How does a small helical protein grip a surface where positive charges sit among aromatic rings and other nonpolar groups? That is the problem posed by this site on an HTH hxlR-type domain-containing protein from Candidatus Marsarchaeota group 2.

Target sequence: MVGVTMDSSSNGELCLCALDGVMEVLSRKWVLFTINSIGRRGVARFKDLYRELKGISPSTLTAVLRGLEAQGLVSRQQYAEIPPRVEYSLTKDGEALRRAILPLLIWASERDTRQNSRPRCEPGQYVRVV

Starting minibinder, 77 residues: SLEEHLNEVSEDVKDVLLEVIQHLLNEDFTDEVYNRISKRLEKFLKENPGVTAEELKKKYYSDYREIRAEEEEKARQ

Folding the sequences together gives this model.
């Protein structure tokens, strides 16, 4: 539930303390990168996300994906294989979120490049902006 | 834990192991049940360092079926 009151929202102010649900999830490590990775791929397998998000543990990735699914941002489809094949994709809300964070990712990438004078990413870790 | 073995296996075995871990973590298992199947698979990996992806799939399927059958039998009682 969004906790923004009618009186405070009309003045161009937003009470962030009232956005407990999705903002709590979005503040967790890896979440923004996971959203972008799924969106860039269209459909992602768990192994694809694990290999792209260098340093993430399977336990952490599972928790991230569960949280995103619970918030209606990621869709999970399981197919009967051995082990079951699982595919992740963004929902319409997830796609909207990805579009909203894209300027942030661009800003951060450009800032990091200027501070290090060369790319820090390995092949496959680059964020596609277009 | 199973996660500790991810960098000790071939890339194709690692892919299977990742999908197994993800599946087990998403099951509605108690911690006790999760630990049982996890330990069986971990022992298998330690005893079979040259395991193929297909062999790991077969072991996982066998262990998973046994655990599910045991849990279904408990529920009937």
């Amino acid at each position: 539930m969004v906790g923004v009151t009618m009186d405070s929202s009309s003045n161009g102010e937003l009470c962030l303390c009232a956005l407990d649900g999705v903002m709590e999830v979005l503040s967790r490590k890896w979440v923004l990168f996971t959203i972008n990775s799924i969106g860039r791929r269209g459909v992602a397998r768990f192994k694809d996300l694990y290999r792209e998000l260098k340093g993430i543990s399977p336990s952490t990735l599972t928790a991230v994906l569960r949280g995103l699914e619970a918030q209606g941002l990621v869709s999970r489809q399981q197919y009967a294989e051995i082990p079951p094949r699982v595919e992740y994709s963004l929902t319409k809300d997830g796609e909207a979120l990805r579009r909203a964070i894209l300027p942030l990712l661009i800003w951060a990438s450009e800032r990091d490049t200027r501070q290090n004078s060369r790319p820090r990413c390995e092949p496959g870790q680059y964020v596609r902006v277009v | 834990s199973l996660e500790e073995h991810l960098n000790e296996v071939s890339e194709d075995v690692k892919d299977v192991l990742l999908e197994v871990i993800q599946h087990l973590l998403n099951e509605d298992f108690t911690d006790e049940v999760y630990n049982r199947i996890s330990k069986r698979l971990e022992k298998f990996l330690k005893e079979n360092p040259g395991v193929t992806a297909e062999e790991l799939k077969k072991k996982y399927y066998s262990d998973y079926r046994e655990i599910r059958a045991e849990e279904e039998e408990k529920a009937r009682q």

All structures and binding outcomes here are computed predictions, not laboratory measurements. Each binder mutant is compared with the baseline, the best design so far.

## Mutant 1

The binder's Gln22 rests against target Phe46 and Val86 and hydrogen-bonds to Arg76. What does isoleucine in place of Gln22 do?

Predicted affinity falls sharply, so glutamine stays. Isoleucine keeps only the Phe46 contact, and binder Leu18 loses that ring. Branching next to the backbone probably fits poorly here.

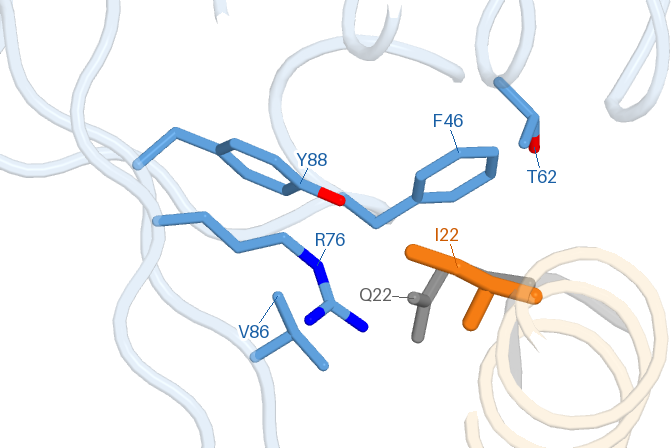
Isoleucine (orange) in place of Gln22 (gray), with target Phe46, Arg76 and Val86 (blue). Throughout, dashed lines are the polar contacts of just the one model drawn; the text follows the consensus of the predictions, so the two can differ.

## Mutant 2

What about methionine in place of Gln22?

Predicted affinity holds steady, and the baseline stands. Methionine reaches target Phe46 and Val86 without a hydrogen bond, suggesting that flexible packing can suffice.

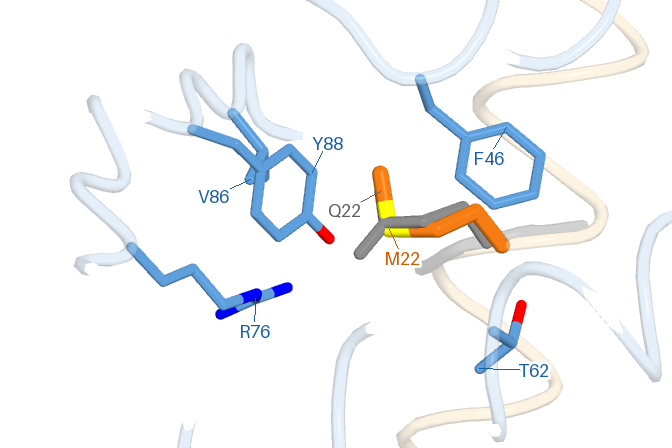
Methionine in place of Gln22, with target Phe46, Arg76 and Val86.

## Mutant 3

Binder Leu18 nestles against target Phe46, Lys47 and Tyr50. How does tryptophan in place of Leu18 fare?

It is expected to hurt badly and is discarded. Tryptophan touches the same three residues, but binder Glu3 loses its hydrogen bonds to target Ser59, and binder Leu6 leaves Tyr50. The bulky ring may displace the binder's first helix.

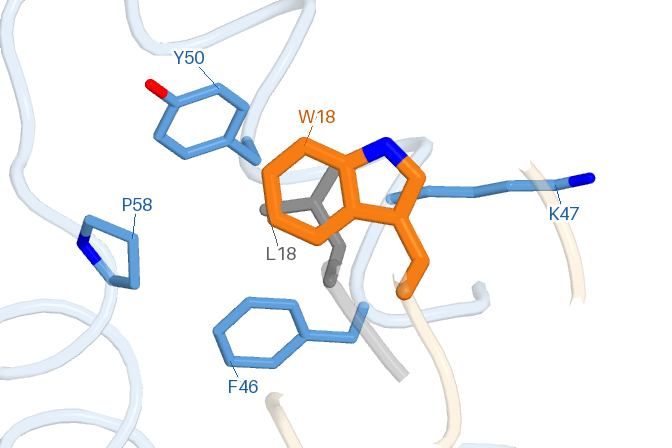
Tryptophan in place of Leu18, with target Phe46, Lys47 and Tyr50.

## Mutant 4

Binder Glu19 forms a salt bridge with target Arg45 and lies against Pro83. What follows from aspartate in place of Glu19?

Predicted affinity rises, making this the baseline. Both contacts persist, and binder Tyr60 now meets target Ile82. The shorter acid may let that target loop settle closer.

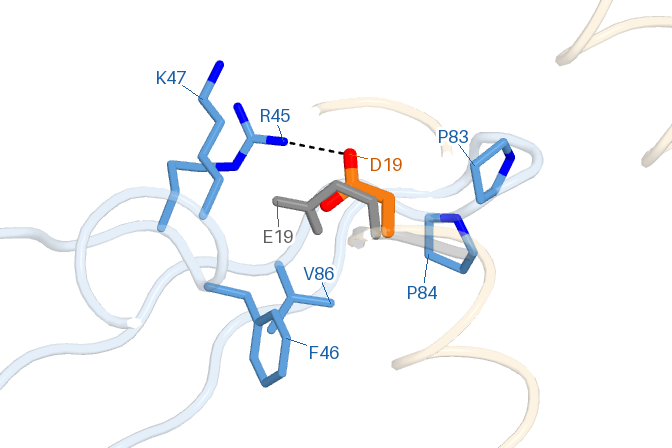
Aspartate in place of Glu19, with target Arg45 and Pro83.

## Mutant 5

What happens beside target Phe46, Lys47 and Tyr50 with glycine in place of Leu18?

Predicted affinity falls steeply, and leucine stays. Glycine only grazes Phe46. Removing the side chain probably leaves a hollow and may loosen the helix.

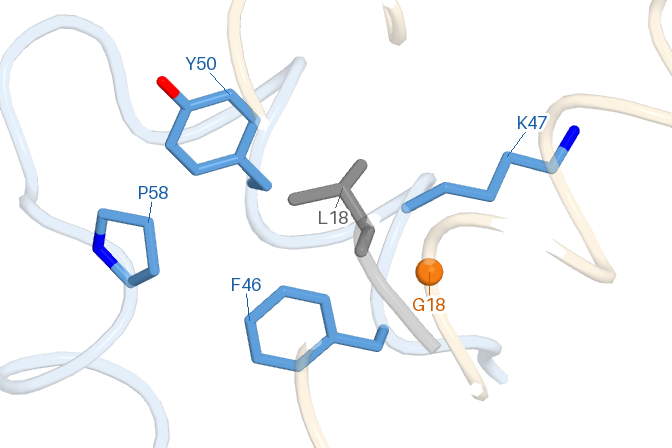
Glycine in place of Leu18, with target Phe46, Lys47 and Tyr50.

## Mutant 6

Binder Glu3 contacts target Pro58 and Ser59, Asp15 pairs with target Lys47 and Arg51, and Leu18 and Gln22 share target Phe46. What comes of glycine in place of Glu3, asparagine in place of Asp15, methionine in place of Leu18 and aspartate in place of Gln22?

The set is expected to hurt greatly and is dropped. The binder cannot be placed reliably, so no contacts are available to explain why.

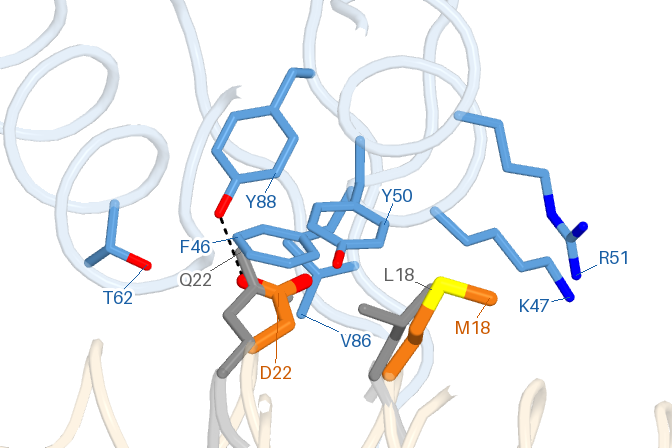
Methionine in place of Leu18 and aspartate in place of Gln22, with target Phe46 and Tyr50.

## Mutant 7

Binder Asp19, Gln22 and Asn26 currently bond to target Arg45, Tyr88 and Arg66 respectively, while Asp28 has no steady partner. What about glutamate in place of each of Asp19, Gln22 and Asp28, with glutamine in place of Asn26?

Predicted affinity barely moves, and none is kept. Glu19 pairs with target Arg45 and Lys47, Glu22 retains target Tyr88, and Gln26 bonds to target Arg76 and Tyr88. The other mutations may offset undoing the gain at position 19.

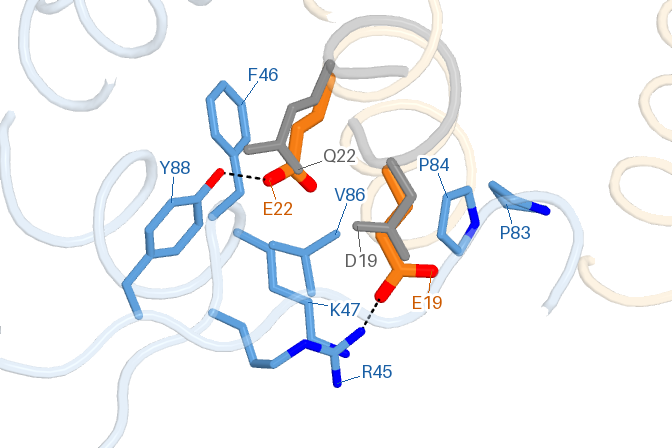
Glutamate in place of both Gln22 and Asp19, with target Arg45, Lys47 and Tyr88.

## Mutant 8

Lys57, on the binder's fourth helix, brushes target Ile82 and Pro83. Does arginine in place of Lys57 matter?

It is expected to make little difference, so the baseline stays. Arginine's contact is equally faint, which probably explains why.

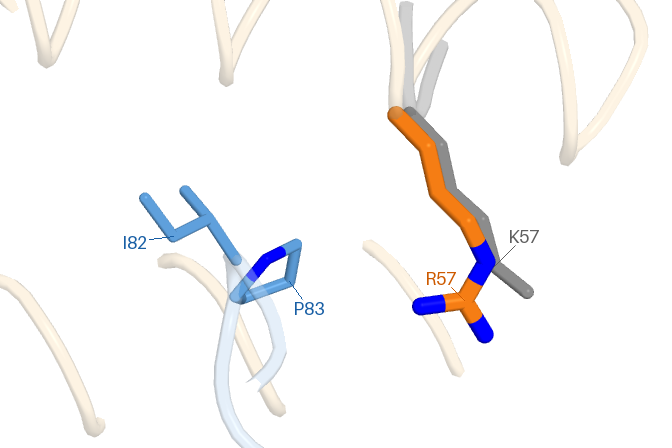
Arginine in place of Lys57, with target Ile82 and Pro83.

## Mutant 9

Binder Glu11 pairs with target Arg51, Asn26 bonds to target Arg66, and Tyr61 leans on target Ile82, which binder Lys57 skims. What results from aspartate in place of Glu11, glutamate in place of Asn26, arginine in place of Lys57 and alanine in place of Tyr61?

Together they are expected to help, and all four enter the baseline. Glu26 forms a salt bridge with target Arg76, while the other three keep their partners. Binder Leu25 gains target Pro58, and binder Arg65 gains Ile82. The new charge pair may contribute, but no mutant isolates it.

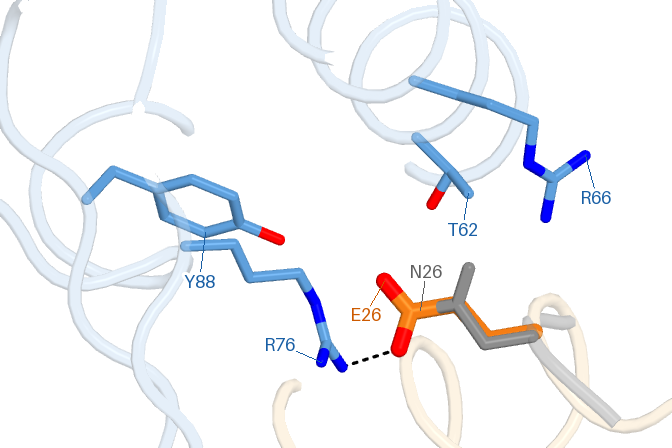
Glutamate in place of Asn26, with target Arg66 and Arg76.

## Mutant 10

Asn7, in a binder loop, has no lasting target contact. What does aspartate in place of Asn7 do?

Predicted affinity stays level, and asparagine remains. Aspartate finds no partner either, so extra negative charge here seems to offer little.

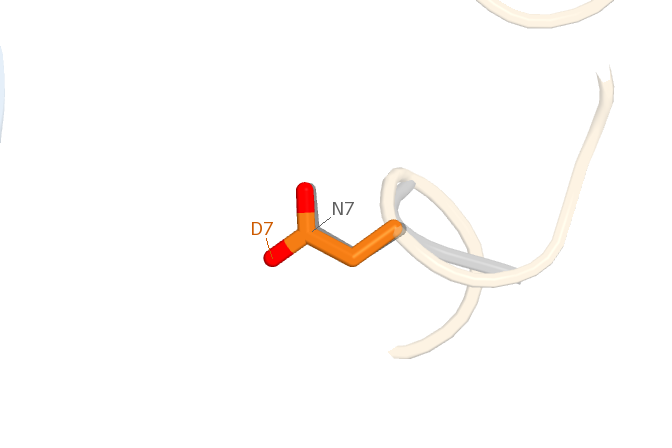
Aspartate in place of Asn7, with no target residue near enough to draw.

## Mutant 11

Binder Glu8 has no steady partner, Asp11 and Glu26 pair with target Arg51 and Arg76, and Tyr60 covers target Ile82 and Pro83. How do lysine in place of Glu8, glutamate in place of Asp11, leucine in place of Glu26 and histidine in place of Tyr60 fare?

Predicted affinity is about the same, and the baseline holds. Positions 11 and 60 keep their partners, while Leu26 only skims the target. The Arg76 salt bridge appears dispensable, at least in this combination.

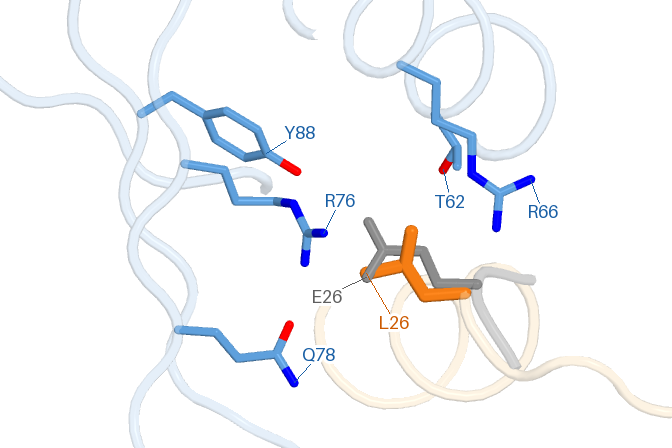
Leucine in place of Glu26, with target Thr62, Arg66 and Arg76.

## Mutant 12

Binder Tyr64 sits against target Ile82. What about leucine in place of Tyr64?

Little change in affinity is predicted, and tyrosine stays. Leucine hardly reaches Ile82, and binder Arg65 loses it, suggesting that these contacts add little.

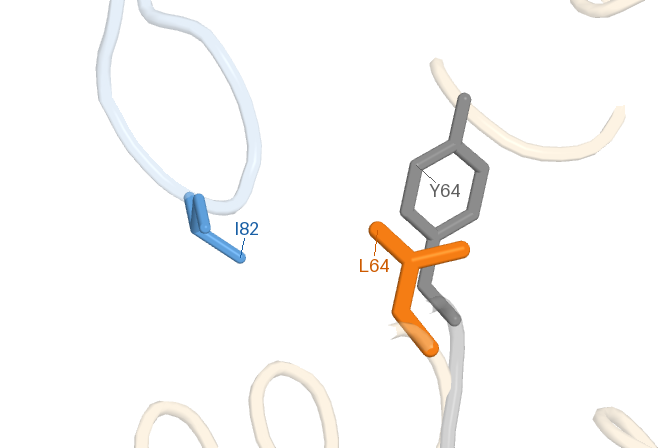
Leucine in place of Tyr64, with target Ile82.

## Mutant 13

Binder Glu3 touches target Pro58, Leu25 covers target Pro58, Ser59 and Thr62, and binder Arg57 and Tyr60 face target Ile82 and Pro83. What follows from aspartate in place of Glu3, glutamate in place of Leu25, serine in place of Arg57 and arginine in place of Tyr60?

A large fall in predicted affinity rules the set out. Glu25 loses Pro58 and Ser59, Arg60 loses Ile82, and binder Asp19 and Val20 leave Pro83. Putting charges where leucine and tyrosine pack may be costly, though no single mutation can be blamed.

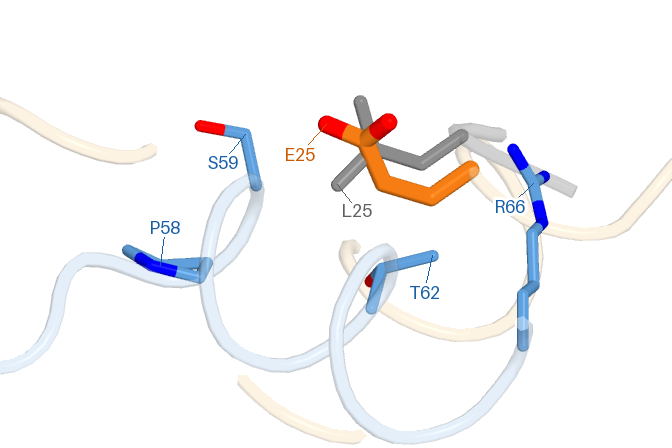
Glutamate in place of Leu25, with target Pro58, Ser59 and Thr62.

## Mutant 14

Binder Lys14 lies on target Tyr50, near the like charge of Arg51. What does alanine in place of Lys14 do?

It is expected neither to help nor to hurt, and is not kept. Alanine merely brushes Arg51, so lost packing and relieved repulsion may cancel.

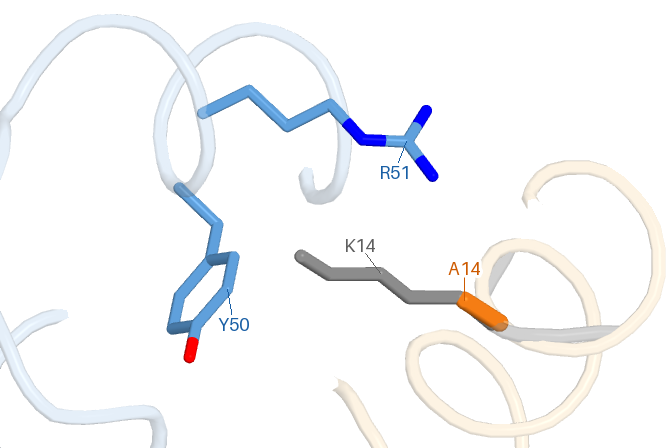
Alanine in place of Lys14, with target Tyr50 and Arg51.

## Mutant 15

Binder Val20 touches target Pro83. How does tyrosine in place of Val20 fare?

Predicted affinity falls a long way, so valine stays. Tyrosine still meets Pro83, and the contacts do not explain the loss. Its bulk may be hard to accommodate.

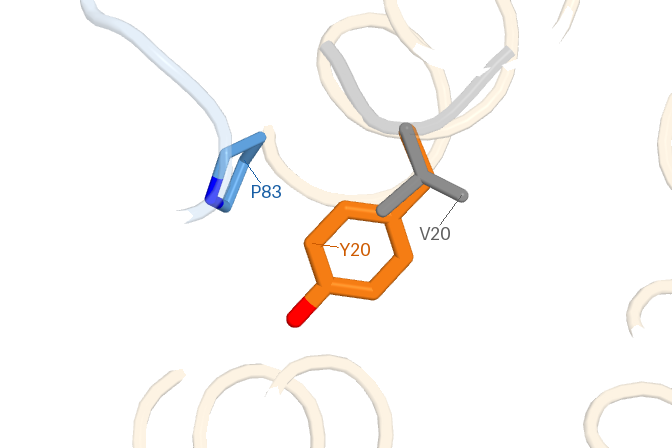
Tyrosine in place of Val20, with target Pro83.

## Mutant 16

Binder Leu25 spans target Pro58, Ser59 and Thr62. What about lysine in place of Leu25?

This mutation is expected to hurt and is left behind. Lysine gains a hydrogen bond to Ser59 but loses Thr62, suggesting that the patch prefers nonpolar cover.

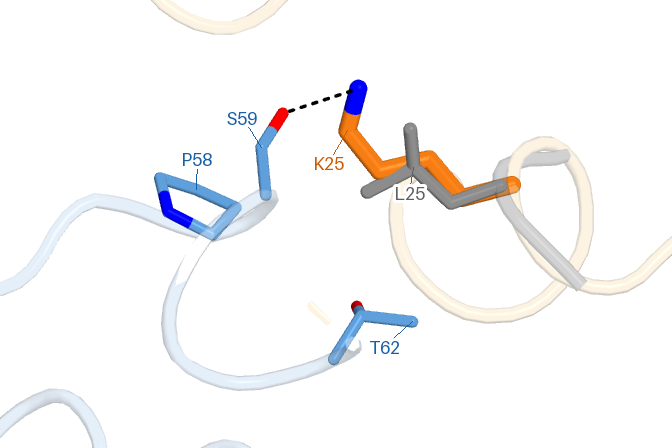
Lysine in place of Leu25, with target Pro58, Ser59 and Thr62.

## Mutant 17

Binder Asp11, Lys14, Gln22 and Leu25 have contacts that include target Arg51, Tyr50, Phe46 and Pro58 respectively. What comes of glutamine in place of Asp11, arginine in place of Lys14, tryptophan in place of Gln22 and asparagine in place of Leu25?

Predicted affinity falls, and the baseline stands. Trp22 touches more of the target, but Gln11 loses the Arg51 salt bridge, Arg14 leaves Tyr50, and Asn25 gives up target Pro58 and Ser59. These losses may outweigh the added packing.

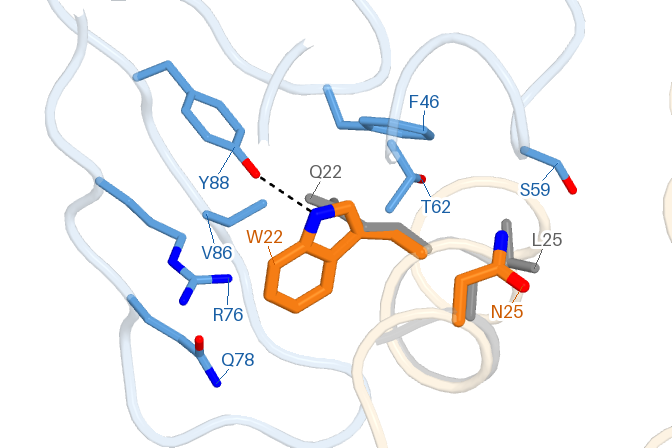
Tryptophan in place of Gln22 and asparagine in place of Leu25, with target Phe46, Thr62 and Val86.

## Mutant 18

Binder Leu6 touches target Tyr50, Asp15 pairs with target Lys47 and Arg51, Val16 grazes target Pro83, and Asp19 pairs with target Arg45. What happens with alanine in place of Leu6, lysine in place of Asp15, leucine in place of Val16 and serine in place of Asp19?

The combination is expected to hurt severely and is set aside. Leu16 settles against Pro83, but Ala6 loses Tyr50, the salt bridges of both aspartates vanish, and Lys15 faces the positive Lys47. Charge mismatch is a plausible cause, though it is not tested alone.

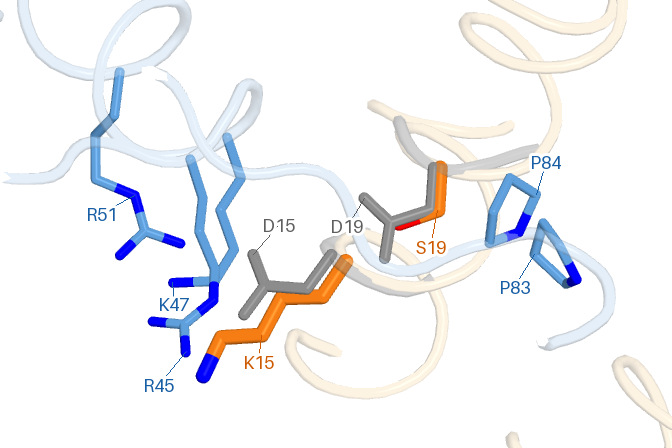
Lysine in place of Asp15 and serine in place of Asp19, with target Arg45, Lys47 and Arg51.

## What the predictions favor

The best design is mutant 9, with predicted affinity far above the start. It carries Asp19 from mutant 4, plus Asp11, Glu26, Arg57 and Ala61.

Final sequence: SLEEHLNEVSDDVKDVLLDVIQHLLEEDFTDEVYNRISKRLEKFLKENPGVTAEELRKKYASDYREIRAEEEEKARQ

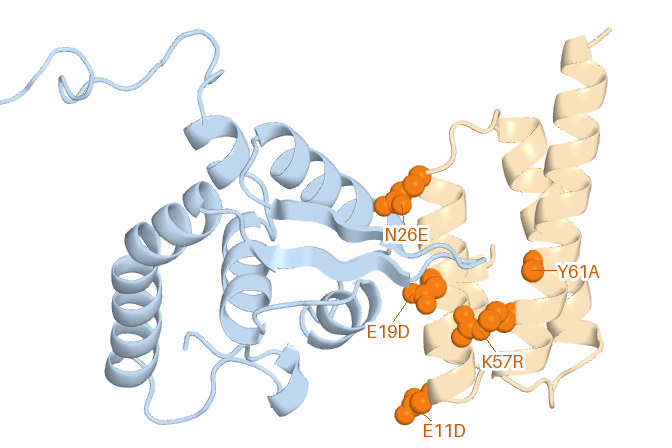
The final complex, with the target pale blue, the binder pale orange and side chains that differ from the start as orange spheres.

The binder's second helix carries most of the interface. The predictions favor leucine at 18 against target Phe46, Lys47 and Tyr50, leucine at 25 across target Pro58, Ser59 and Thr62, and compact valine at 20 against target Pro83. Position 22 suits a long, flexible side chain such as glutamine or methionine.

Around this core, they favor acids at binder positions 11, 15 and 19, facing target Arg51, Lys47 and Arg45, with aspartate preferred at 19. The evidence for 11 and 15 comes only from combined mutations. Binder positions 7, 14, 26, 57 and 64 appear more tolerant.

The changes to avoid are glycine or tryptophan at 18, tyrosine at 20, isoleucine at 22, charge at 25 and, probably, a positive side chain at 15.